Designing a minibinder against a TnsA endonuclease N-terminal domain

The target is a TnsA endonuclease N-terminal domain-containing protein from Methylobacterium.

Target sequence: MRLRSRLEYRHAMLCELDGDVAWFCEEPVVIRYRLGDRLATHRVDAYVQTKLSCDFVELKYEDDAASAENEARWPWIARAVNALGLGYRVLTERHVIDSLRAETALAVFERRMTRLPELTRIRAIVDAVTERGSVSAGDLVAAFADCLDLNTVFALARHGHLAVDLDAAAGPGMGVRRGAGPFRRIGLAAGGDRS

Starting binder sequence: MRRRRDRSAVLNTDDDNISLVITDDGRDVIFRYNGDDDRFVVEIVDDDDDDPDLLVEIDIRSRGAPFFLRFVQHLLERYLDDDD

Computed backbone of the complex, before any changes:
Amino acid sequence: MRLRSRLEYRHAMLCELDGDVAWFCEEPVVIRYRLGDRLATHRVDAYVQTKLSCDFVELKYEDDAASAENEARWPWIARAVNALGLGYRVLTERHVIDSLRAETALAVFERRMTRLPELTRIRAIVDAVTERGSVSAGDLVAAFADCLDLNTVFALARHGHLAVDLDAAAGPGMGVRRGAGPFRRIGLAAGGDRS
Amino acid sequence: MRRRRDRSAVLNTDDDNISLVITDDGRDVIFRYNGDDDRFVVEIVDDDDDDPDLLVEIDIRSRGAPFFLRFVQHLLERYLDDDD
């Protein structure tokens, strides 16, 4: 059994909360790719599917990502992966830990787990957001104060019913829109196995 | 480099193996199913090389099945979808 690194944990958290991510999984495959005149092996850290793209993702601390060995490898891997019509991204702690987006995702994820409202109330909440397009979390909470607080908004986002704006600070001013739906994610370790 | 992408596809079957070869701009993208061990393989090969530029192997019997379904669906949509 392989333990998640800090980078892997934070990346999965971002994917789980990102309303544009339709599906992701960790450690999807080991690939072999041409490196110069030889065939090299590479373990892919994640596969992320959005409406616009599908990407293989590499997670490395910045110093490691910028090492001479990795700088020599990245263009060969990227070229091969791009030929399949996939994107290739190298993400570091700058992206998945030390960014506003990452800090907001952590704040949302660390709120106390709250029981979800009954399905009929969830449907009403989603319909209200859909009708308005985008609404602040505070306004949504005020409209459904009998069953909804900020923690419940975040719980609904974790389950795919809503999507929160990860580029804003977590709080009542945060934008909320309709989520991709409750069955959009399948991650190997993305929330089911770390209780 | 061509204005309109030259793309062709050849489907091959024998006994326990199925392959689809899509030739795109001087490269072969080869999708293979190996019936002997239930592995799905995607390769990218230049014309004149014995070795692939990329090899992706998926064991579809095990934990690879969810990734396989998503990955192959995406690839087929990109290579077989005529939206030009």
């Amino acid at each position: 059994m392989r333990l998640r690194s800090r980078l892997e944990y934070r990346h999965a958290m971002l994917c789980e909360l990102d309303g544009d991510v339709a599906w992701f999984c960790e450690e999807p495959v080991v690939i072999r790719y041409r490196l110069g005149d030889r065939l090299a092996t590479h373990r892919v850290d994640a596969y992320v599917q959005t409406k616009l793209s599908c990407d293989f993702v590499e997670l490395k601390y910045e110093d490691d990502a910028a090492s001479a060995e990795n700088e020599a490898r990245w263009p060969w891997i990227a070229r091969a992966v791009n030929a399949l019509g996939l994107g290739y991204r190298v993400l570091t702690e700058r992206h998945v830990i030390d960014s506003l987006r990452a800090e907001t995702a952590l704040a949302v994820f660390e709120r106390r787990m709250t029981r979800l409202p009954e399905l009929t109330r969830i449907r009403a909440i989603v319909d209200a957001v859909t009708e308005r397009g985008s609404v602040s979390a505070g306004d949504l909470v005020a409209a459904f104060a009998d069953c909804l607080d900020l923690n419940t908004v975040f719980a609904l986002a974790r389950h795919g019913h809503l999507a929160v704006d990860l580029d804003a600070a977590a709080g009542p001013g945060m934008g909320v829109r309709r989520g991709a739906g409750p069955f959009r994610r399948i991650g190997l370790a993305a929330g089911g196995d770390r209780s | 480099m061509r204005r309109r992408r030259d793309r062709s596809a050849v489907l091959n079957t024998d006994d326990d193996n199925i392959s689809l070869v899509i030739t795109d701009d001087g490269r072969d993208v080869i999708f293979r199913y190996n019936g002997d061990d239930d592995r799905f393989v995607v390769e990218i090969v230049d014309d004149d090389d014995d070795d692939p530029d990329l090899l992706v192997e998926i064991d579809i019997r095990s934990r690879g099945a969810p990734f396989f379904l998503r990955f192959v669906q995406h690839l087929l949509e990109r290579y077989l979808d005529d939206d030009d």

All structures and binding outcomes here are computational predictions, and none has been measured.

Binder E57, in a strand, only grazes target V29. Can E57I be regarded as beneficial for engaging the target? No, it is predicted to be detrimental. I57 forms a backbone hydrogen bond with target V30, but binder F67 loses target F56 and binder R70 loses its hydrogen bond to target Q49. Those losses may outweigh the gain, and the starting design remains the parent sequence.

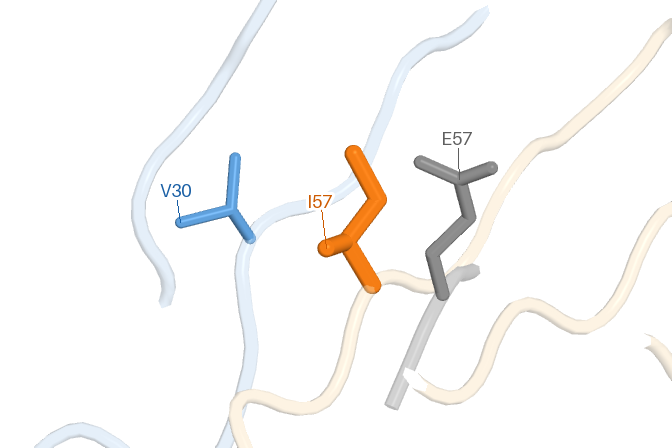
E57I beside target V30, with the old side chain gray, the new one orange and target residues blue. These views use one predicted model apiece and draw its polar contacts as dashes; only those that persist from model to model count as bonds in the text.

Binder D51 hydrogen-bonds through the backbone to target R34, binder L54 rests against target I31, A80 and L84, and binder Y79 hydrogen-bonds to the backbone of target A83. Would D51E, L54V and Y79A together tighten or loosen the grip? Loosen it, the prediction says. E51 and A79 hold no stable contact, and the shorter V54 merely brushes target R34 and L39. Lost hydrophobic packing is one plausible cause.

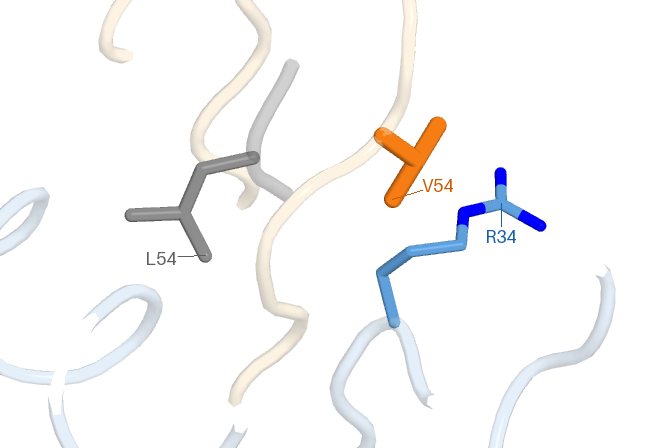
L54V near target R34, with the old binder overlaid on the new pose.

In the binder's helix, F71 lies against target L84 and L86. What is the verdict on F71M: tighter, looser or the same? Far looser in the model, which finds no reliable bound arrangement. Methionine is also hydrophobic, so this patch probably needs the broad, rigid ring.

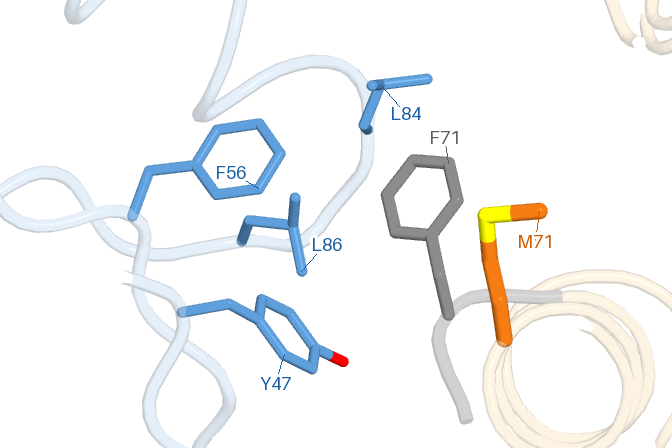
F71M on the parent's pose, with target Y47, F56, L84 and L86.

Binder D53 and L55 pair backbones with target R34 and R32, with D53 adding a salt bridge. Binder R70 touches target W23 and Q49, and binder H74 touches target C54. How would you describe the impact of D53E, L55I, R70N and H74Q? Positive, most likely, and this variant becomes the parent sequence. Both backbone pairings survive, though the salt bridge goes. N70 keeps both target neighbors, Q74 reaches target Q49 as well as C54, and binder R27 and P66 pick up target A83 and W23. The helix may sit more snugly, but no single substitution can take the credit.

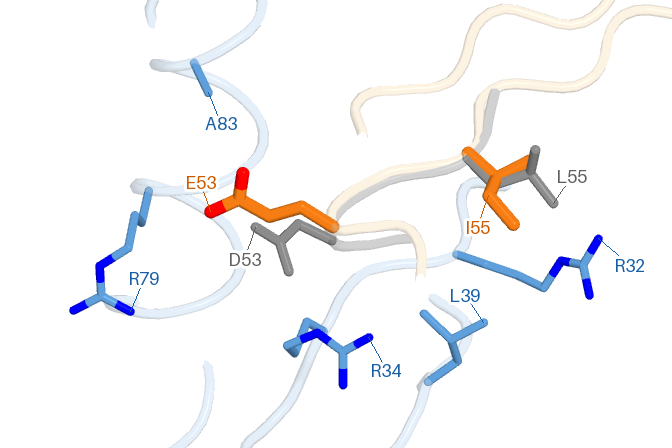
D53E and L55I with target R32, R34, L39, R79 and A83.

Binder P52 hydrogen-bonds through the backbone to target R34, and binder F67 nestles among target C25, P28, V29, Y47 and F56. Binder N70 meets target W23 and Q49, and binder R78 meets target G85. What is the net effect of P52L, F67Y, N70Y and R78L? A large predicted loss, with no convincing complex. A hydroxyl in the largely nonpolar pocket around binder position 67 could be costly, though the other substitutions may contribute.

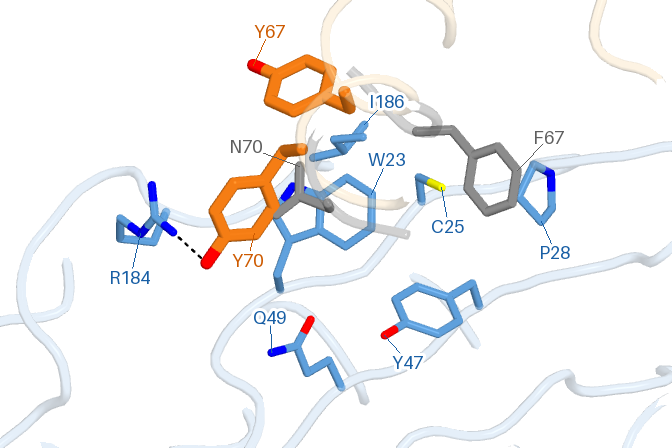
F67Y and N70Y with target W23, C25, P28, Y47 and Q49.

Binder I58 just skims target V29. Does I58L help or hurt? It is predicted to hurt. L58 packs against target V29 and L84, but the binder shifts, and its R27 and I44 lose their hold on the target helix at A83 and L84. The local gain seems to come at the expense of the wider fit.

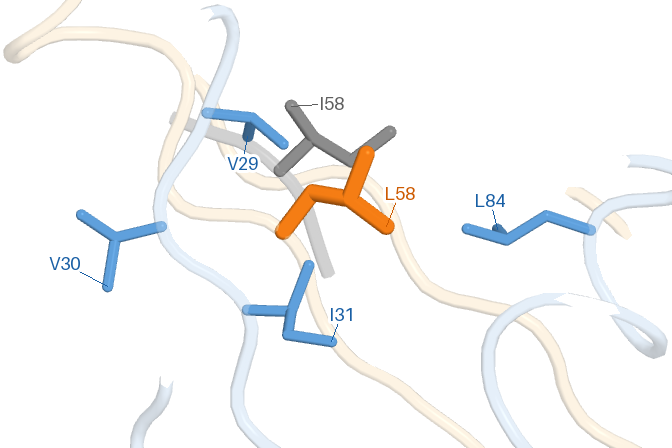
I58L with target V29, V30, I31 and L84, the old binder overlaid on the new pose.

Binder P66 and N70 both lean on target W23, while binder P52 and I58 meet target R34 and, faintly, V29. Can P52D, I58W, P66R and N70K be considered beneficial? No, they are computed to be strongly detrimental, leaving no dependable pose. A bulky tryptophan and two long cationic side chains may crowd the interface.

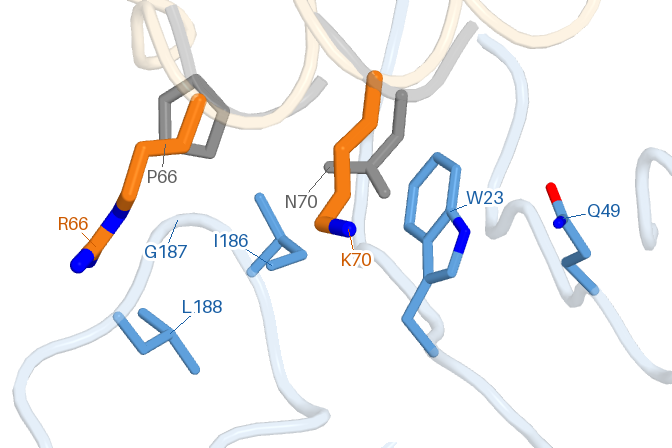
N70K and P66R near target W23, Q49 and I186.

Binder V42 grazes target L84, binder F67 fills its pocket, binder Q74 touches target Q49 and C54, and binder R78 touches target G85. Would V42I, F67I, Q74W and R78Y tighten or loosen the modelled grip? Loosen it greatly, with no trustworthy placement found. Isoleucine may underfill the pocket, although this variant cannot isolate that effect.

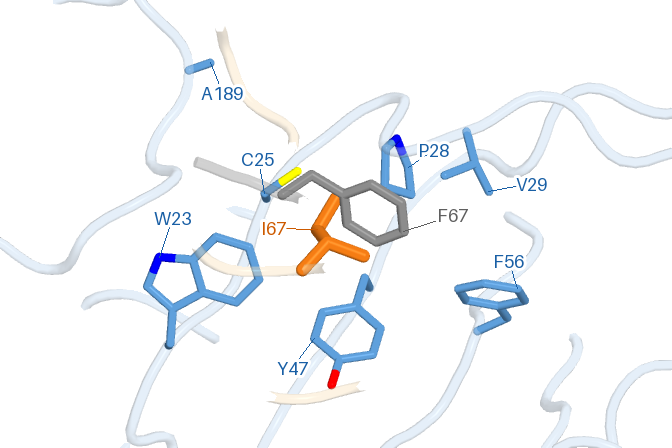
F67I among target W23, C25, P28, V29, Y47 and F56.

In the present parent sequence, binder E57 brushes target V29 and V30. Is binding with E57I tighter, looser or the same here? Much looser, by prediction. I57 again pairs backbones with target V30, while binder R27 loses target A83. The contacts hardly explain so large a drop, but glutamate's charge may suit nearby target R32.

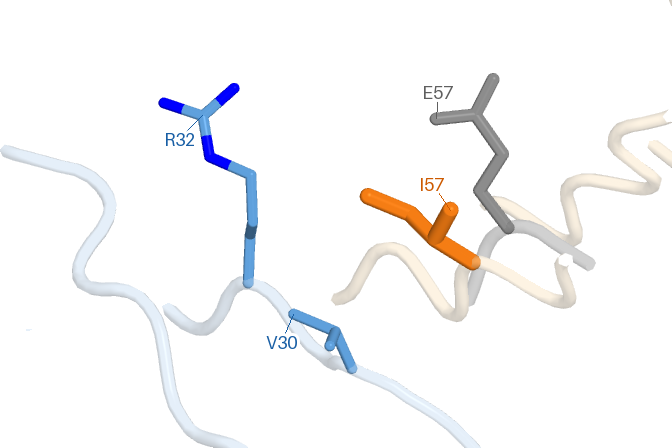
E57I beside target V30 and R32.

Binder P66 rests on target W23 and binder L75 on target L84, while binder E57 makes only its light contacts. What impact would you expect from E57I, P66A and L75V together? Strongly negative, most likely. The binder shifts, all three new residues barely reach the target, and binder F67 and F71 lose target F56 and L84. Since E57I alone does comparable harm, this says little about the other two.

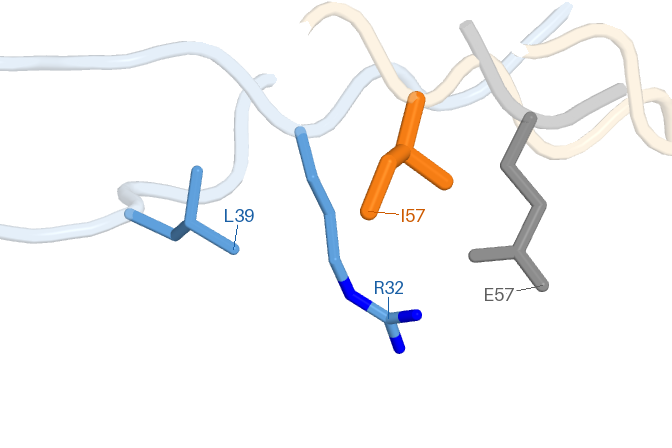
E57I with target R32 and L39, the old binder overlaid on the new pose.

Binder I44, on another strand, packs against target A83 and L84. What is the net effect of I44L? A predicted gain, making this the parent sequence. L44 keeps only target A83 and binder F71 loses target L84, but binder V29 now reaches that leucine and binder L54 adds target Y33. Moving the side chain's branch outward may let the neighbors settle better.

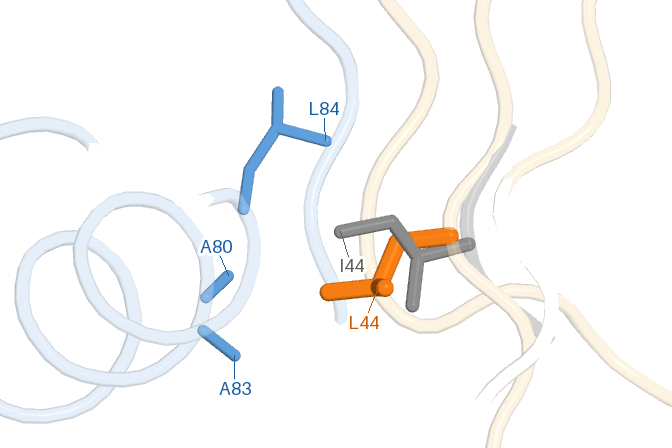
I44L beside target A80, A83 and L84.

Binder L54 now sits among target I31, Y33, A80 and L84. Binder I58 skims target V29, binder R78 touches target G85, and binder Y79 hydrogen-bonds to the backbone of target L84. Does combining L54Y, I58V, R78F and Y79E help or hurt? It hurts badly in the model, which yields no credible complex. Tyrosine may be too large for leucine's niche, among other possible causes.

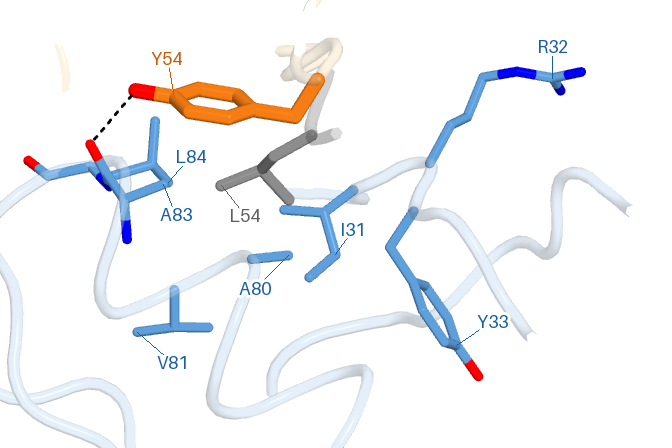
L54Y among target I31, Y33, A80 and L84.

Binder L44 and L75 contact target A83 and L84 respectively, and binder E57 grazes target V29, V30 and R32. Can L44P, E57D and L75F be regarded as beneficial? No, they are predicted to be highly detrimental, and no reliable pose emerges. Proline lacks a backbone hydrogen-bond donor and could disrupt the binder's own sheet.

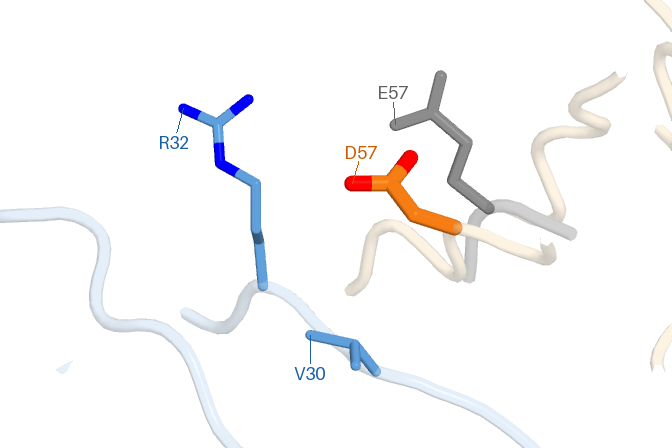
E57D beside target V30 and R32.

Binder D59 has no lasting target contact, while binder P66 and L75 lie on target W23 and L84. Would D59T, P66A and L75V tighten or loosen the grip? Tighten it, the prediction says, and the variant becomes the parent sequence. The binder shifts, T59 pairs backbones with target V30, V75 moves onto target L86, and A66 only brushes target W23. Binder L54 now meets target R34 and L39. Threonine favors strands and may encourage the new pairing, though its contribution is not tested alone.

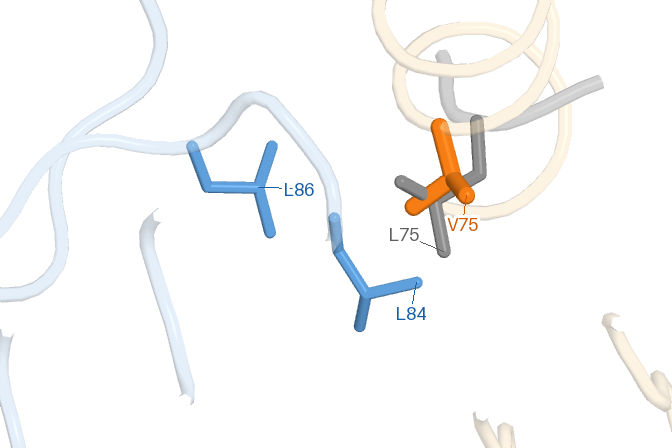
L75V beside target L84 and L86.

Binder L44 now packs against target A83 and L84, and binder L54 holds target R34 and L39. Binder I55 and I60 lie loosely near target R32 and P28 respectively. What is the verdict on L44M, L54R, I55A and I60S? Far looser predicted binding. M44 keeps its contacts and A55 and S60 stay peripheral, but R54 disengages and binder N70 loses target W23. Repulsion between the new arginine and target R34 is a possible cause.

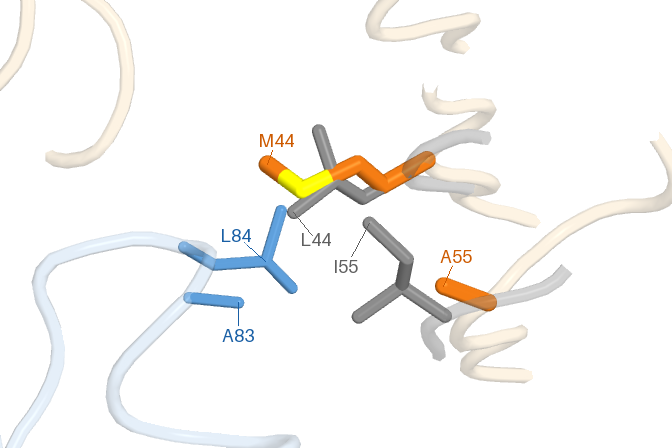
L44M and I55A with target A83 and L84.

Binder R39 makes no persistent contact, binder L54 holds target R34 and L39, and binder R78 lies across target S53, C54 and G85. How would you describe the impact of R39M, L54A and R78K? Very negative, most likely, as the model cannot place the binder with confidence. Alanine gives up leucine's packing surface and lysine lacks arginine's flat tip, and either could matter.

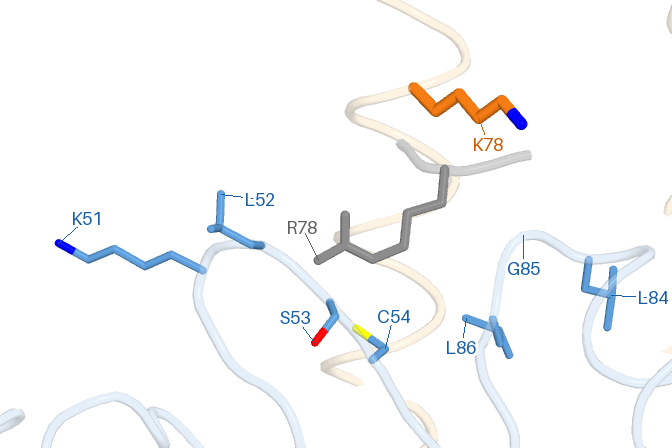
R78K on the parent's pose, with target S53, C54 and G85.

Binder V56 packs against target A80 and L84, and binder I58 against target V29 and L84. Between them, binder E57 now forms both a backbone pairing and a salt bridge with target R32. What is the net effect of V56M, E57F and I58A? A large computed loss, with no convincing bound structure. Removing the charge while reshaping both hydrophobic neighbors probably unsettles the strand.

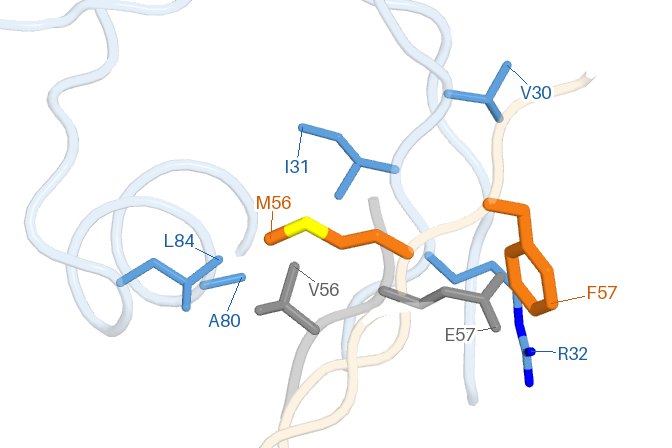
V56M and E57F on the parent's pose, with target V30, I31, R32, A80 and L84.

The best design overall carries I44L, D53E, L55I, D59T, P66A, R70N, H74Q and L75V. It is predicted to bind far better than the start, with a confidently modelled interface.

Final binder sequence: MRRRRDRSAVLNTDDDNISLVITDDGRDVIFRYNGDDDRFVVELVDDDDDDPELIVEITIRSRGAAFFLNFVQQVLERYLDDDD

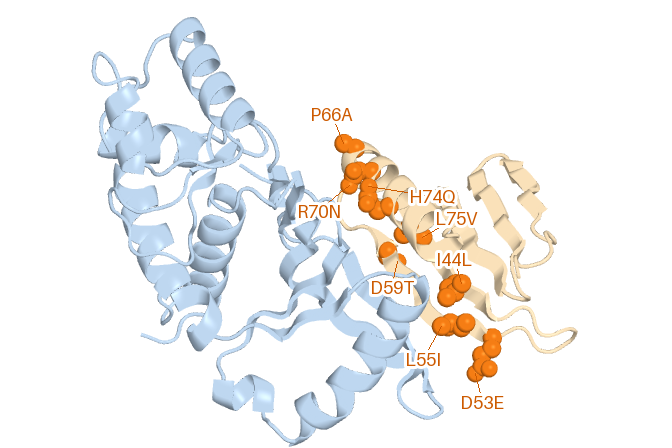
The final complex, with the target pale blue, the binder pale orange and side chains that differ from the start as orange spheres.

What, then, does this target want? The predictions favor a binder strand that pairs with the target's backbone from P28 to R34, here through binder L54, E57, T59 and R61. They favor complementary charges along it, with binder E53 and E57 meeting target R34 and R32, and binder R61 meeting target E27. Medium aliphatic side chains at binder L44, V56 and I58 cover target A80, A83 and L84, while binder L54 covers target L39.

On the binder's helix, they favor phenylalanines at 67 and 71 against the hydrophobic surface around target Y47, with V75 and Y79 against target L86 and L84. Neutral polar N70 and Q74 sit by target Q49, and binder R78 spans target S53, C54 and G85.

The clearest substitutions to avoid are F71M, E57I and I58L, each predicted to weaken binding by itself. Replacing binder L54, F67 or R78 also accompanies a predicted loss every time, though always alongside other substitutions.